# Side-chain changes in a minibinder against a bacterial YdhG-like protein

The target was a bacterial YdhG-like domain-containing protein, and the sequence used may represent only one domain of it.

Target sequence: MAEHKWHEEFAALKKIVLSAHLTEETKWGCACFTYNDQNVVLIHGFKEYCALLFFKGSIMHDPENILVQQTANVQAGRQLRFTGLAEIKKQAKVIKDYVEEAIRVEKSGAKVEFKDTNDFPMADEFLQKLDEHPALAEAFYALTPGRQRGYLLHFSSAKQSKTRESRVEKCMPQILAGKGLDD

Starting binder, 69 residues in three helices: DDDELFEAFFEMLISGEISPRRALARFYQLVAERYRRVGAGGETLREYLRRMRQRAARYLRAFRALLAQ

Modelled complex:
Amino acid sequence: MAEHKWHEEFAALKKIVLSAHLTEETKWGCACFTYNDQNVVLIHGFKEYCALLFFKGSIMHDPENILVQQTANVQAGRQLRFTGLAEIKKQAKVIKDYVEEAIRVEKSGAKVEFKDTNDFPMADEFLQKLDEHPALAEAFYALTPGRQRGYLLHFSSAKQSKTRESRVEKCMPQILAGKGLDD
Amino acid sequence: DDDELFEAFFEMLISGEISPRRALARFYQLVAERYRRVGAGGETLREYLRRMRQRAARYLRAFRALLAQ
């Protein structure tokens, strides 16, 4: 919660968002605004800007071309970014138009279609071990991309879950030692 | 910077369209990719991943606590 730096900006953004008939809640320590219990937009402060985060921003109309994708790998979320109170006040109508567009998207029942996550074909059994063993995760992601892919294909190519579990367990010592599958 | 990586992780978690485990796996990939592109003075990749994982755990706890309701 960034109340000390962006206090006035948060108050101004909240006023605009609430004029669009959303319900205010607190989620993850942030002001989160919902329609029919669905998250629509959230206010958050970063080091260099404060933002409105739109949960389905990727499918909103963006006539002013001002929605920002935070990283190339964020598929659904988009941000409006502000660096000061004067900017928020000047753009109040535009901000409200974007909030109304977000509500329209939510009312339509539209859902974001995510890209296939098989770009990282991680077996669930391996994901479980990474979650259970932080040192394993640190070691695995420190391997070269080629070594990582070798392990991932080795685990996922097994048809049976028991076989995937066995392969993961057998490879854990090599991964922890910083070695590839065929090292 | 680090804050951008955590905010991307946060956005992946709240999307509801991928599992927290898959979001964490993607987060680790982004951390490692950033390290290889920009480096880190004085930290190895493994040390950087450990530090980033420890901070990511706080996001996961907040997310999971909300889901448990």
């Amino acid at each position: 919660m960034a109340e000390h730096k962006w206090h006035e900006e948060f108050a101004a953004l909240k006023k605009i968002v609430l004029s669009a008939h959303l319900t205010e809640e607190t989620k993850w320590g942030c002001a989160c605004f919902t329609y029919n219990d669905q998250n629509v937009v959230l206010i958050h402060g970063f080091k260099e800007y404060c933002a409105l985060l739109f949960f389905k921003g990727s499918i909103m109309h963006d006539p002013e071309n001002i929605l920002v994708q935070q990283t190339a790998n964020v598929q659904a979320g988009r941000q409006l970014r502000f660096t000061g109170l004067a900017e928020i006040k000047k753009q109040a109508k535009v901000i409200k138009d974007y909030v109304e567009e977000a509500i329209r998207v939510e009312k339509s029942g539209a859902k974001v279609e995510f890209k296939d996550t098989n770009d990282f074909p991680m077996a669930d059994e391996f994901l479980q071990k990474l979650d259970e063993h932080p040192a394993l995760a640190e070691a695995f992601y420190a391997l070269t991309p080629g070594r990582q892919r070798g392990y991932l294909l080795h685990f996922s190519s097994a048809k049976q879950s028991k076989t995937r579990e066995s392969r993961v367990e057998k490879c854990m010592p090599q991964i922890l030692a910083g070695k590839g599958l065929d090292d | 910077d680090d804050d951008e990586l955590f905010e991307a992780f946060f956005e992946m978690l709240i999307s509801g369209e991928i599992s927290p485990r898959r979001a964490l796996a993607r987060f680790y990939q982004l951390v490692a990719e950033r390290y290889r592109r920009v480096g880190a003075g004085g930290e190895t990749l493994r040390e950087y991943l450990r530090r980033m994982r420890q901070r990511a755990a706080r996001y996961l706890r907040a997310f999971r606590a909300l889901l448990a309701q």

The site had two main parts. The binder's first helix lay against target strands and loops bearing Trp28, Leu42, Phe46, Leu53 and Phe55. Its second and third helices met a largely helical surface, where the target's Asp124, Asp131 and Glu138 accompanied Tyr141 and Ala142.

All structures and binding changes described here were computed, and none was observed experimentally. Each variant was compared with its parent, the best design up to that point.

## I14F

I14F gave a predicted loss. In the binder's first helix, Ile14 had packed against the target's Trp28 and Phe55. Phenylalanine kept both and reached target Leu42, but nearby the binder's Phe10 left Trp28 and its Glu11 lost a hydrogen bond to target Gln79. The larger ring may have crowded its neighbours, and it was not kept.

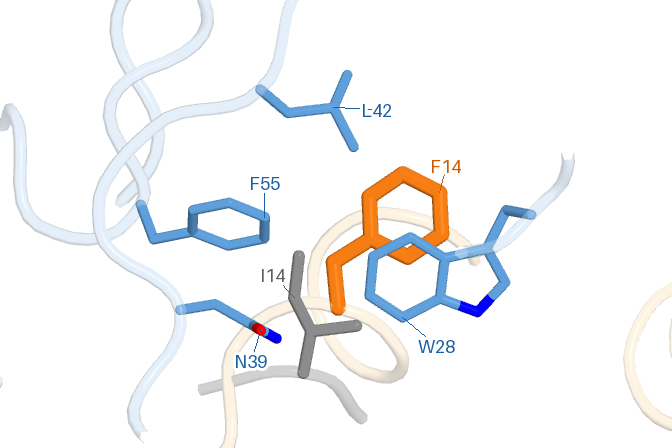
I14F with target Trp28, Leu42 and Phe55, showing the old side chain in gray, the new one in orange and target residues in blue. These views use one predicted model apiece and draw its polar contacts as dashes; a bond that most other predictions lack is treated as absent in the text.

## R21N/L49T

The predicted effect of R21N/L49T was negative. The binder's Arg21, in the second helix, had formed a salt bridge with target Asp131, while its Leu49, in the third, packed on target Glu138, Tyr141 and Ala142. The pose shifted, with Asn21 hydrogen-bonding to target Asp119 and the Phe120 backbone, and Thr49 only grazing Asp131. Losing either the charge or the nonpolar bulk could have been responsible. The parent stayed.

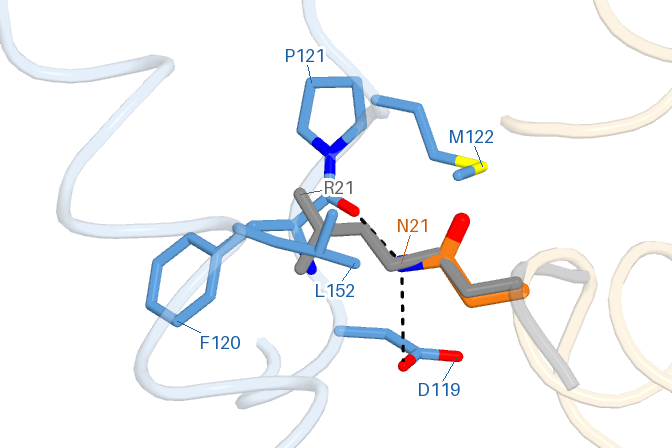
R21N near target Asp119, Phe120 and Met122, with the old binder laid onto the new pose.

## F10Y

The F10Y variant was expected to be a weaker binder and was set aside. Phe10, in the binder's first helix, had rested on target Trp28 and Leu42. Tyrosine instead packed on and hydrogen-bonded to target His44. The added hydroxyl apparently drew the ring away from its nonpolar partners, for too little in return.

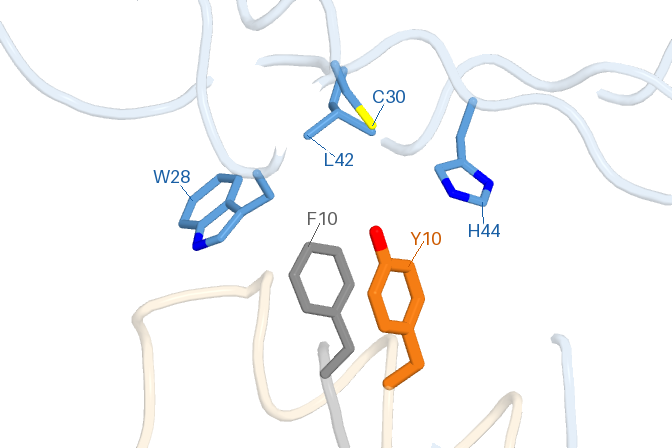
F10Y among target Trp28, Cys30, Leu42 and His44.

## S15T

S15T brought a predicted gain and became the parent. Ser15, in the binder's first helix, had no consistent contact, whereas threonine packed on target Phe55. Its extra methyl group plausibly supplied a small nonpolar surface suited to that ring. The same helix also picked up packing on target Thr71 and Asn73, although the binder's Phe10 left target Trp28 and its Arg21 lost the bridge to target Asp131.

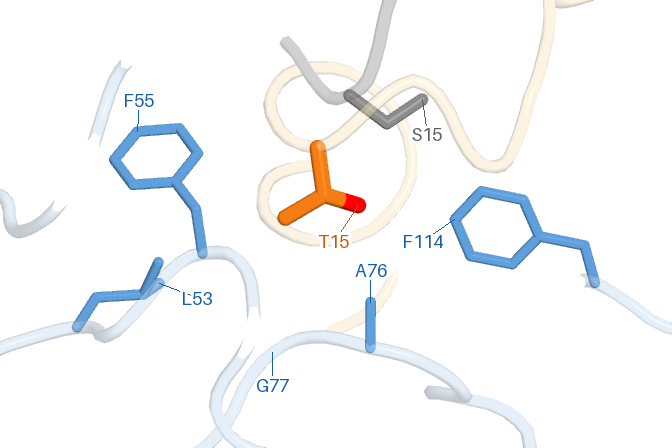
S15T beside target Leu53, Phe55 and Ala76.

## I14L/Y28F

With I14L/Y28F came a large predicted loss, and the pair was dropped. The binder's Ile14 had packed on target Trp28, Leu53 and Phe55, and its second-helix Tyr28 on target Ala137 and Tyr141. The variant could not be placed reliably, so its contacts were unknown. Moving a branch point and removing a hydroxyl were conservative changes, but they affected both parts of the site and could not be separated.

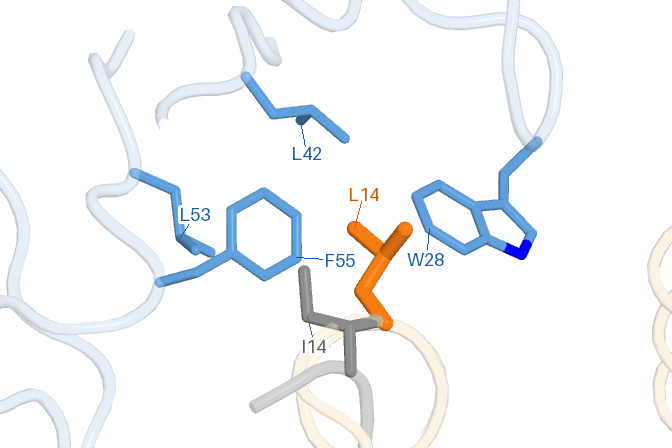
I14L with target Trp28, Leu42, Leu53 and Phe55.

## E11H/Y28R

The predicted effect of E11H/Y28R was strongly negative, leaving the parent in place. The binder's Glu11 had packed on target Leu53, Gln70 and Gln79, with a hydrogen bond to the last. Histidine retained only Leu53, and the first helix lost its contact with target Thr71. Binder Arg28 still lay on target Ala137 and Tyr141. A rigid ring at 11 may have fitted the glutamines poorly, though replacing an aromatic ring with a charge at 28 could also have been costly.

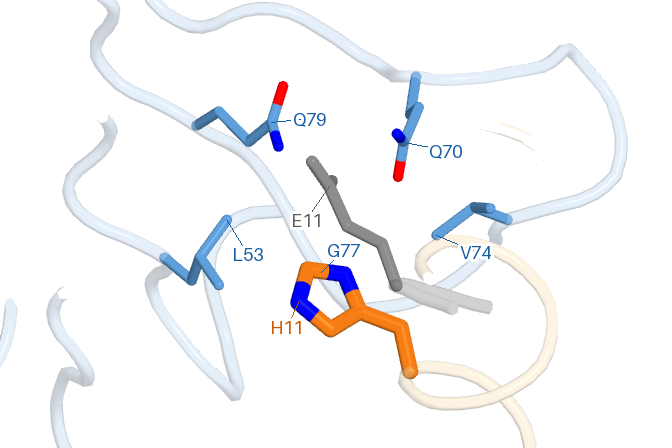
E11H near target Leu53, Gln70 and Gln79.

## R21Y/A25M

R21Y/A25M was expected to bind more weakly and was not retained. In the binder's second helix, Arg21 had been paired with target Asp124, while Tyr21 merely brushed target Leu127. At binder position 25, alanine's packing on target Met122 gave way to methionine's on Tyr141. As with Asn21, a charge facing acidic residues was removed, but the added bulk at 25 was an equally possible cause.

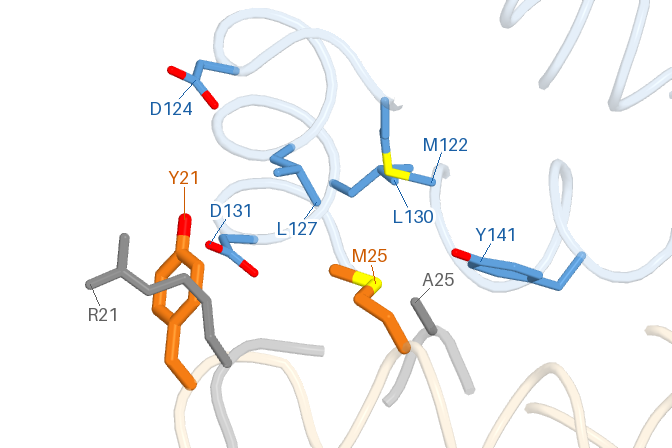
R21Y/A25M with target Met122, Asp124, Leu127, Asp131 and Tyr141.

## L66R

L66R left predicted binding essentially unchanged and was not adopted. Near the end of the binder's third helix, leucine and arginine alike made only glancing contact with target Trp28, which may explain the tolerance. Binder Phe10 regained its packing on that tryptophan without evident benefit.

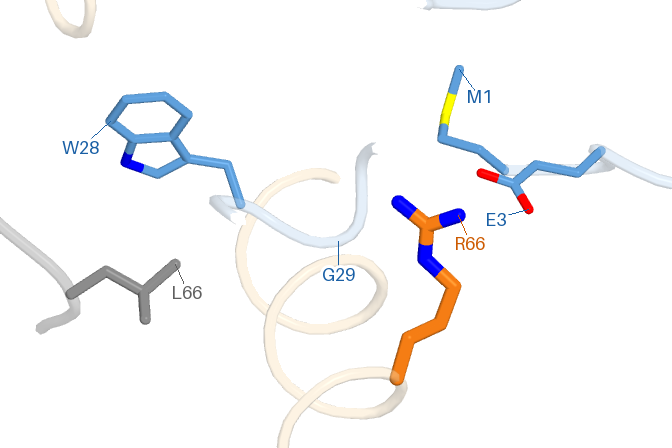
L66R near target Met1, Glu3 and Trp28, with the old binder laid onto the new pose.

## E17P/L45N

A predicted loss followed E17P/L45N, so the parent remained. Glu17, in the loop after the binder's first helix, had hydrogen-bonded to target Gln75, including its backbone. Proline, lacking a polar side chain, kept only the packing on target Phe114. In the binder's third helix, Asn45 still touched target Ala142, but offered its methyl group a more polar partner than leucine had. Either change could have hurt.

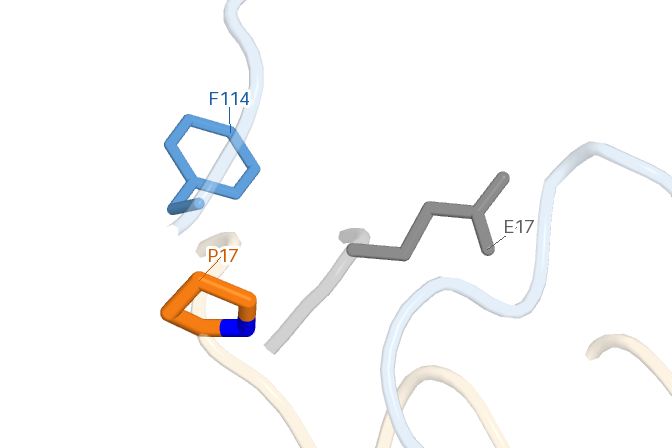
E17P beside target Phe114, with the old binder laid onto the new pose.

## E7G/E11Q

The predicted effect of E7G/E11Q was positive, and both changes were carried forward. The binder's Glu7 had packed on target Phe46 and hydrogen-bonded to Gln70, both of which glycine scarcely reached. Binder Gln11 took over the bond to Gln70 in place of glutamate's bond to target Gln79, and packed on Leu53 and Val74. The binder's Asp3 meanwhile reached target Phe46 and the Lys47 backbone. Shedding negative charge and bulk may have let the first helix settle better, but neither change was tested alone.

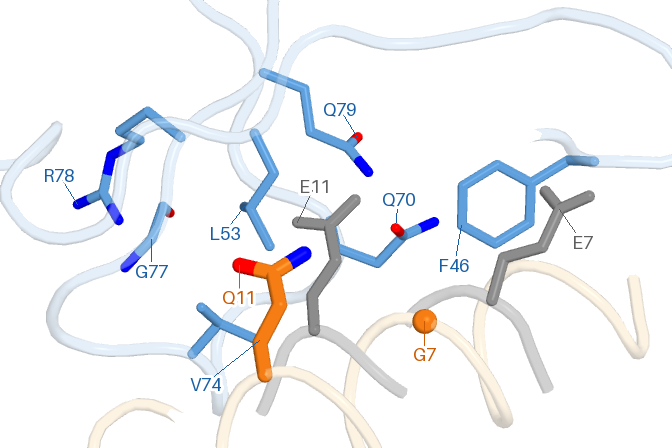
E7G/E11Q with target Phe46, Leu53, Gln70, Val74 and Gln79.

## F63V

F63V was expected to be a stronger binder and became the parent. Phe63, in the binder's third helix, had only skimmed target Trp28, and valine made no lasting contact. Elsewhere, binder Met12 gained packing on target Asn73 and Val74, and binder Thr15 on Phe55, while binder Arg21 lost some of its own. Any benefit of the smaller side chain was probably indirect.

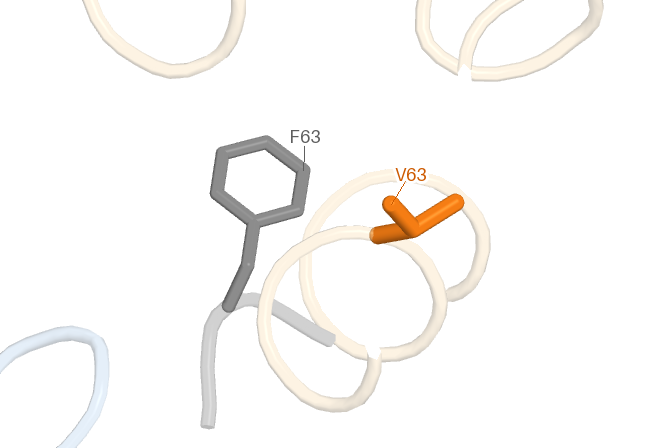
F63V with the old binder laid onto the new pose and no target residue close enough to draw.

## A57D/L66R

A57D/L66R produced a predicted loss and was discarded. Binder position 57, in the third helix, had no regular target contact with either residue. Binder Leu66 by now packed on target Trp28, and arginine kept that contact but brought its positive charge close to target Lys27. Repulsion may have contributed, as may the loss of the binder's salt bridges from Arg22 to target Asp119 and from Arg53 to target Glu138.

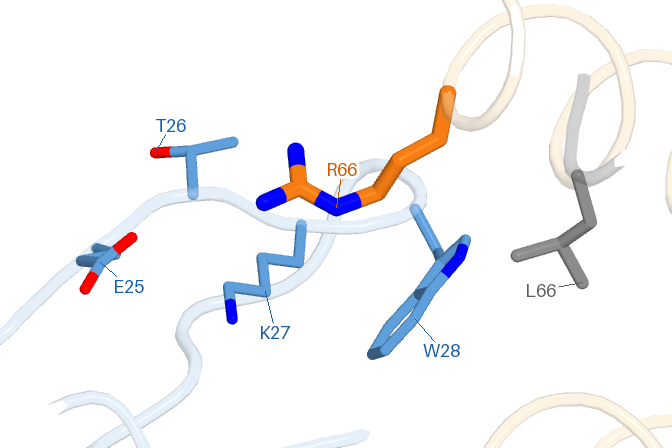
L66R near target Lys27 and Trp28, with the old binder laid onto the new pose.

## L66R on the F63V parent

L66R alone now gave a large predicted loss and was rejected. Arginine still packed on target Trp28, but the binder's Tyr59 lost its packing and hydrogen bond with target His44, and binder Arg22 lost its bridge to target Asp119. No close approach to target Lys27 appeared, so that repulsion could not be the general explanation. The earlier tolerance seemed to depend on the parent, perhaps because the binder's Leu66 had then been barely engaged.

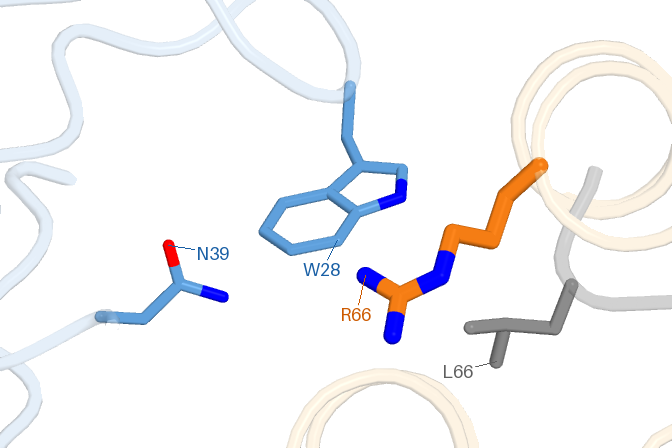
L66R with target Trp28 and Asn39.

## D1S/F27Y

D1S/F27Y was expected to be a much weaker binder and went no further. Neither the binder's first residue nor position 27 in its second helix held a target contact before or after. The third helix nonetheless lost contacts, from Tyr59 to target His44 and from Ala62 to target Trp28. An effect on the binder's own packing was possible, but the contacts did not establish a cause.

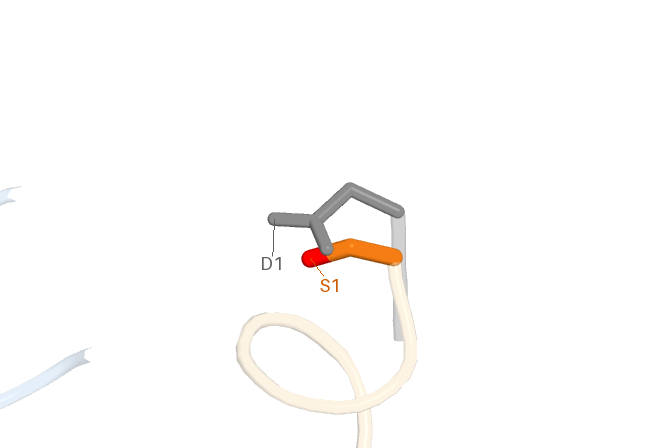
D1S, with no target residue near enough to be shown.

## D1S

On its own, D1S had a negative predicted effect and was also dropped. The binder's terminal residue again stayed clear of the target, while its Met12 lost packing on target Asn73 and Val74, and its Glu17 a hydrogen bond to target Gln75. Why was unclear. The milder loss suggested that F27Y had added to the previous one.

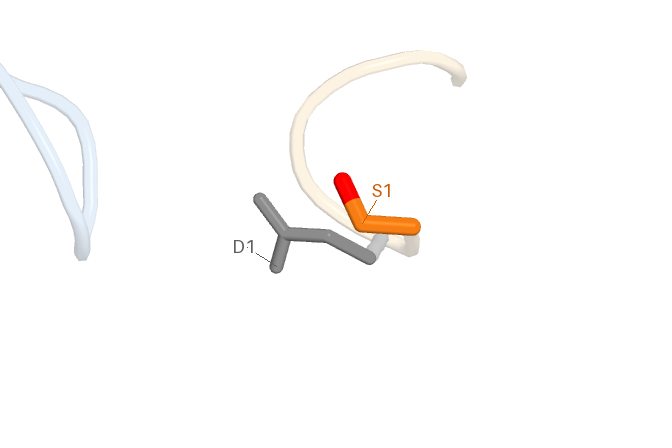
D1S at the binder's amino terminus, with no target residue within drawing range.

## L30M/L66R

For L30M/L66R the predicted effect was negative, and the parent stood. Neither leucine nor methionine at position 30, in the binder's second helix, engaged the target consistently. Binder Arg66 gave up leucine's packing on target Trp28, binder Ala62 also left that ring, and binder Tyr59 again lost its bond to target His44. The pattern resembled L66R alone, though the predicted loss was smaller.

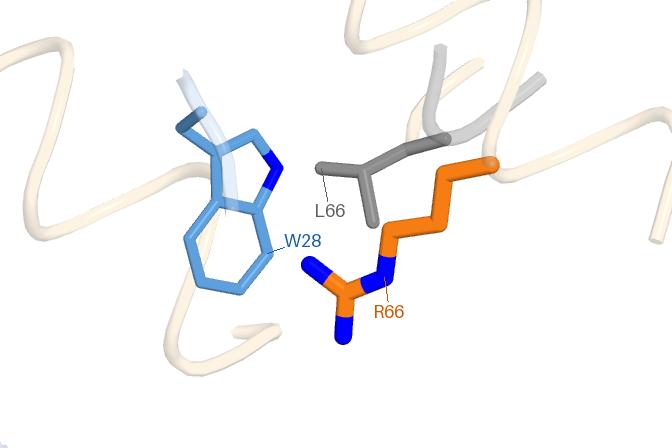
L66R beside target Trp28.

## F10W

F10W resulted in a predicted loss and was not kept. The binder's Phe10 had by this stage packed on target Trp28, Cys30, Leu42, His44 and Leu53. Tryptophan retained Cys30, Leu42 and His44 but lost Trp28 and Leu53. Taken with F10Y, this suggested a pocket better matched to a plain phenyl ring than to a larger, more polar one.

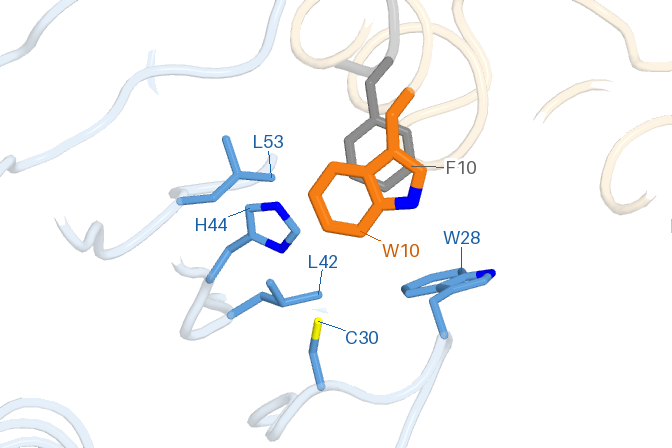
F10W among target Trp28, Cys30, Leu42, His44 and Leu53.

## L30M/A57D

L30M/A57D yielded a predicted gain, and both changes were kept. The binder's Met30 packed on target Asn73, where leucine had made no steady contact, while binder Asp57 stayed off the interface. Binder Glu17 traded a hydrogen bond to target Gln75 for one to the Ala76 backbone, and binder Arg21 gained packing on target Leu127 and Gln128. Methionine's flexible reach may have helped, but neither change was isolated. Both had previously appeared only with L66R, which had probably obscured their effect.

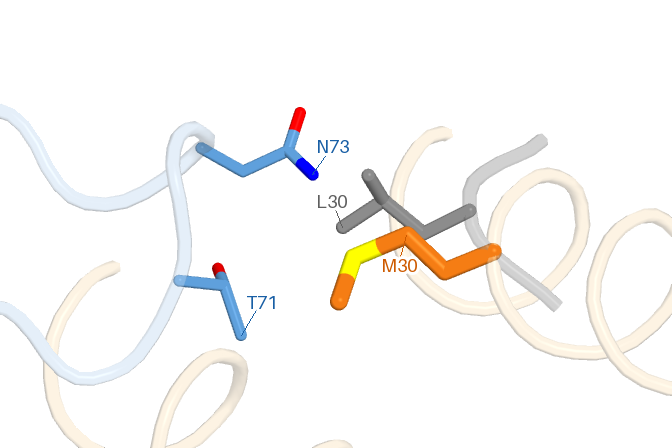
L30M near target Thr71 and Asn73.

## The final design

The best design carried E7G/E11Q/S15T/L30M/A57D/F63V. It was expected to be a much stronger binder than the starting design, and its interface was predicted with confidence.

Final sequence: DDDELFGAFFQMLITGEISPRRALARFYQMVAERYRRVGAGGETLREYLRRMRQRADRYLRAVRALLAQ

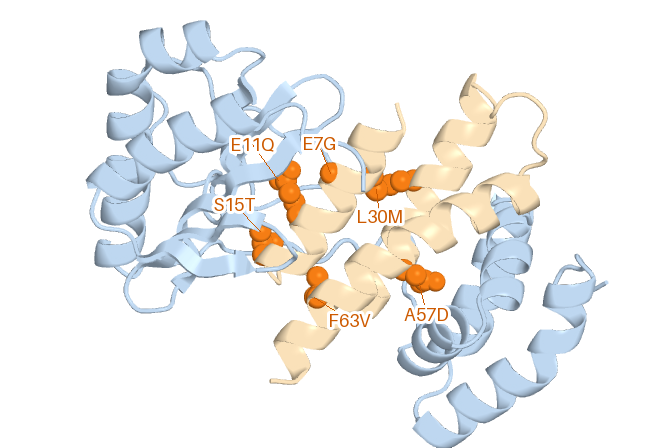
The final complex, with the target in pale blue, the binder in pale orange and side chains that differ from the start as orange spheres.

## What this target wants from a binder

Against the target's Trp28, Leu42 and Phe55, the predictions favored closely fitted nonpolar groups from the binder's first helix: Phe10, Ile14 and the small branched Thr15. Larger rings at 10 and 14 were disfavored. Along the polar edge they favored binder Gln11, together with Gly7, facing target Gln70. The binder's Glu17 bonded to the backbone of target Gln75 and Ala76, and its Met30, gained together with Asp57, lay on target Asn73.

On the helical surface, the favored design paired binder arginines with target acids: Arg22 with Asp124, Arg21, Arg53 and Arg64 with Asp131, and Arg50 with Glu138. Binder Ala25, Tyr28, Leu45 and Leu49 covered the area around target Tyr141 and Ala142. Every variant altering binder position 17, 21, 25, 28, 45 or 49 was a predicted loss, but all were double changes, so the individual requirements remained uncertain.

Beside target Trp28, the predictions favored the compact Val63 and the nonpolar Leu66 on the binder, with arginine at 66 neutral at best. They also favored keeping the binder's Asp1 and probably Phe27, so a residue without target contacts was not necessarily free to change.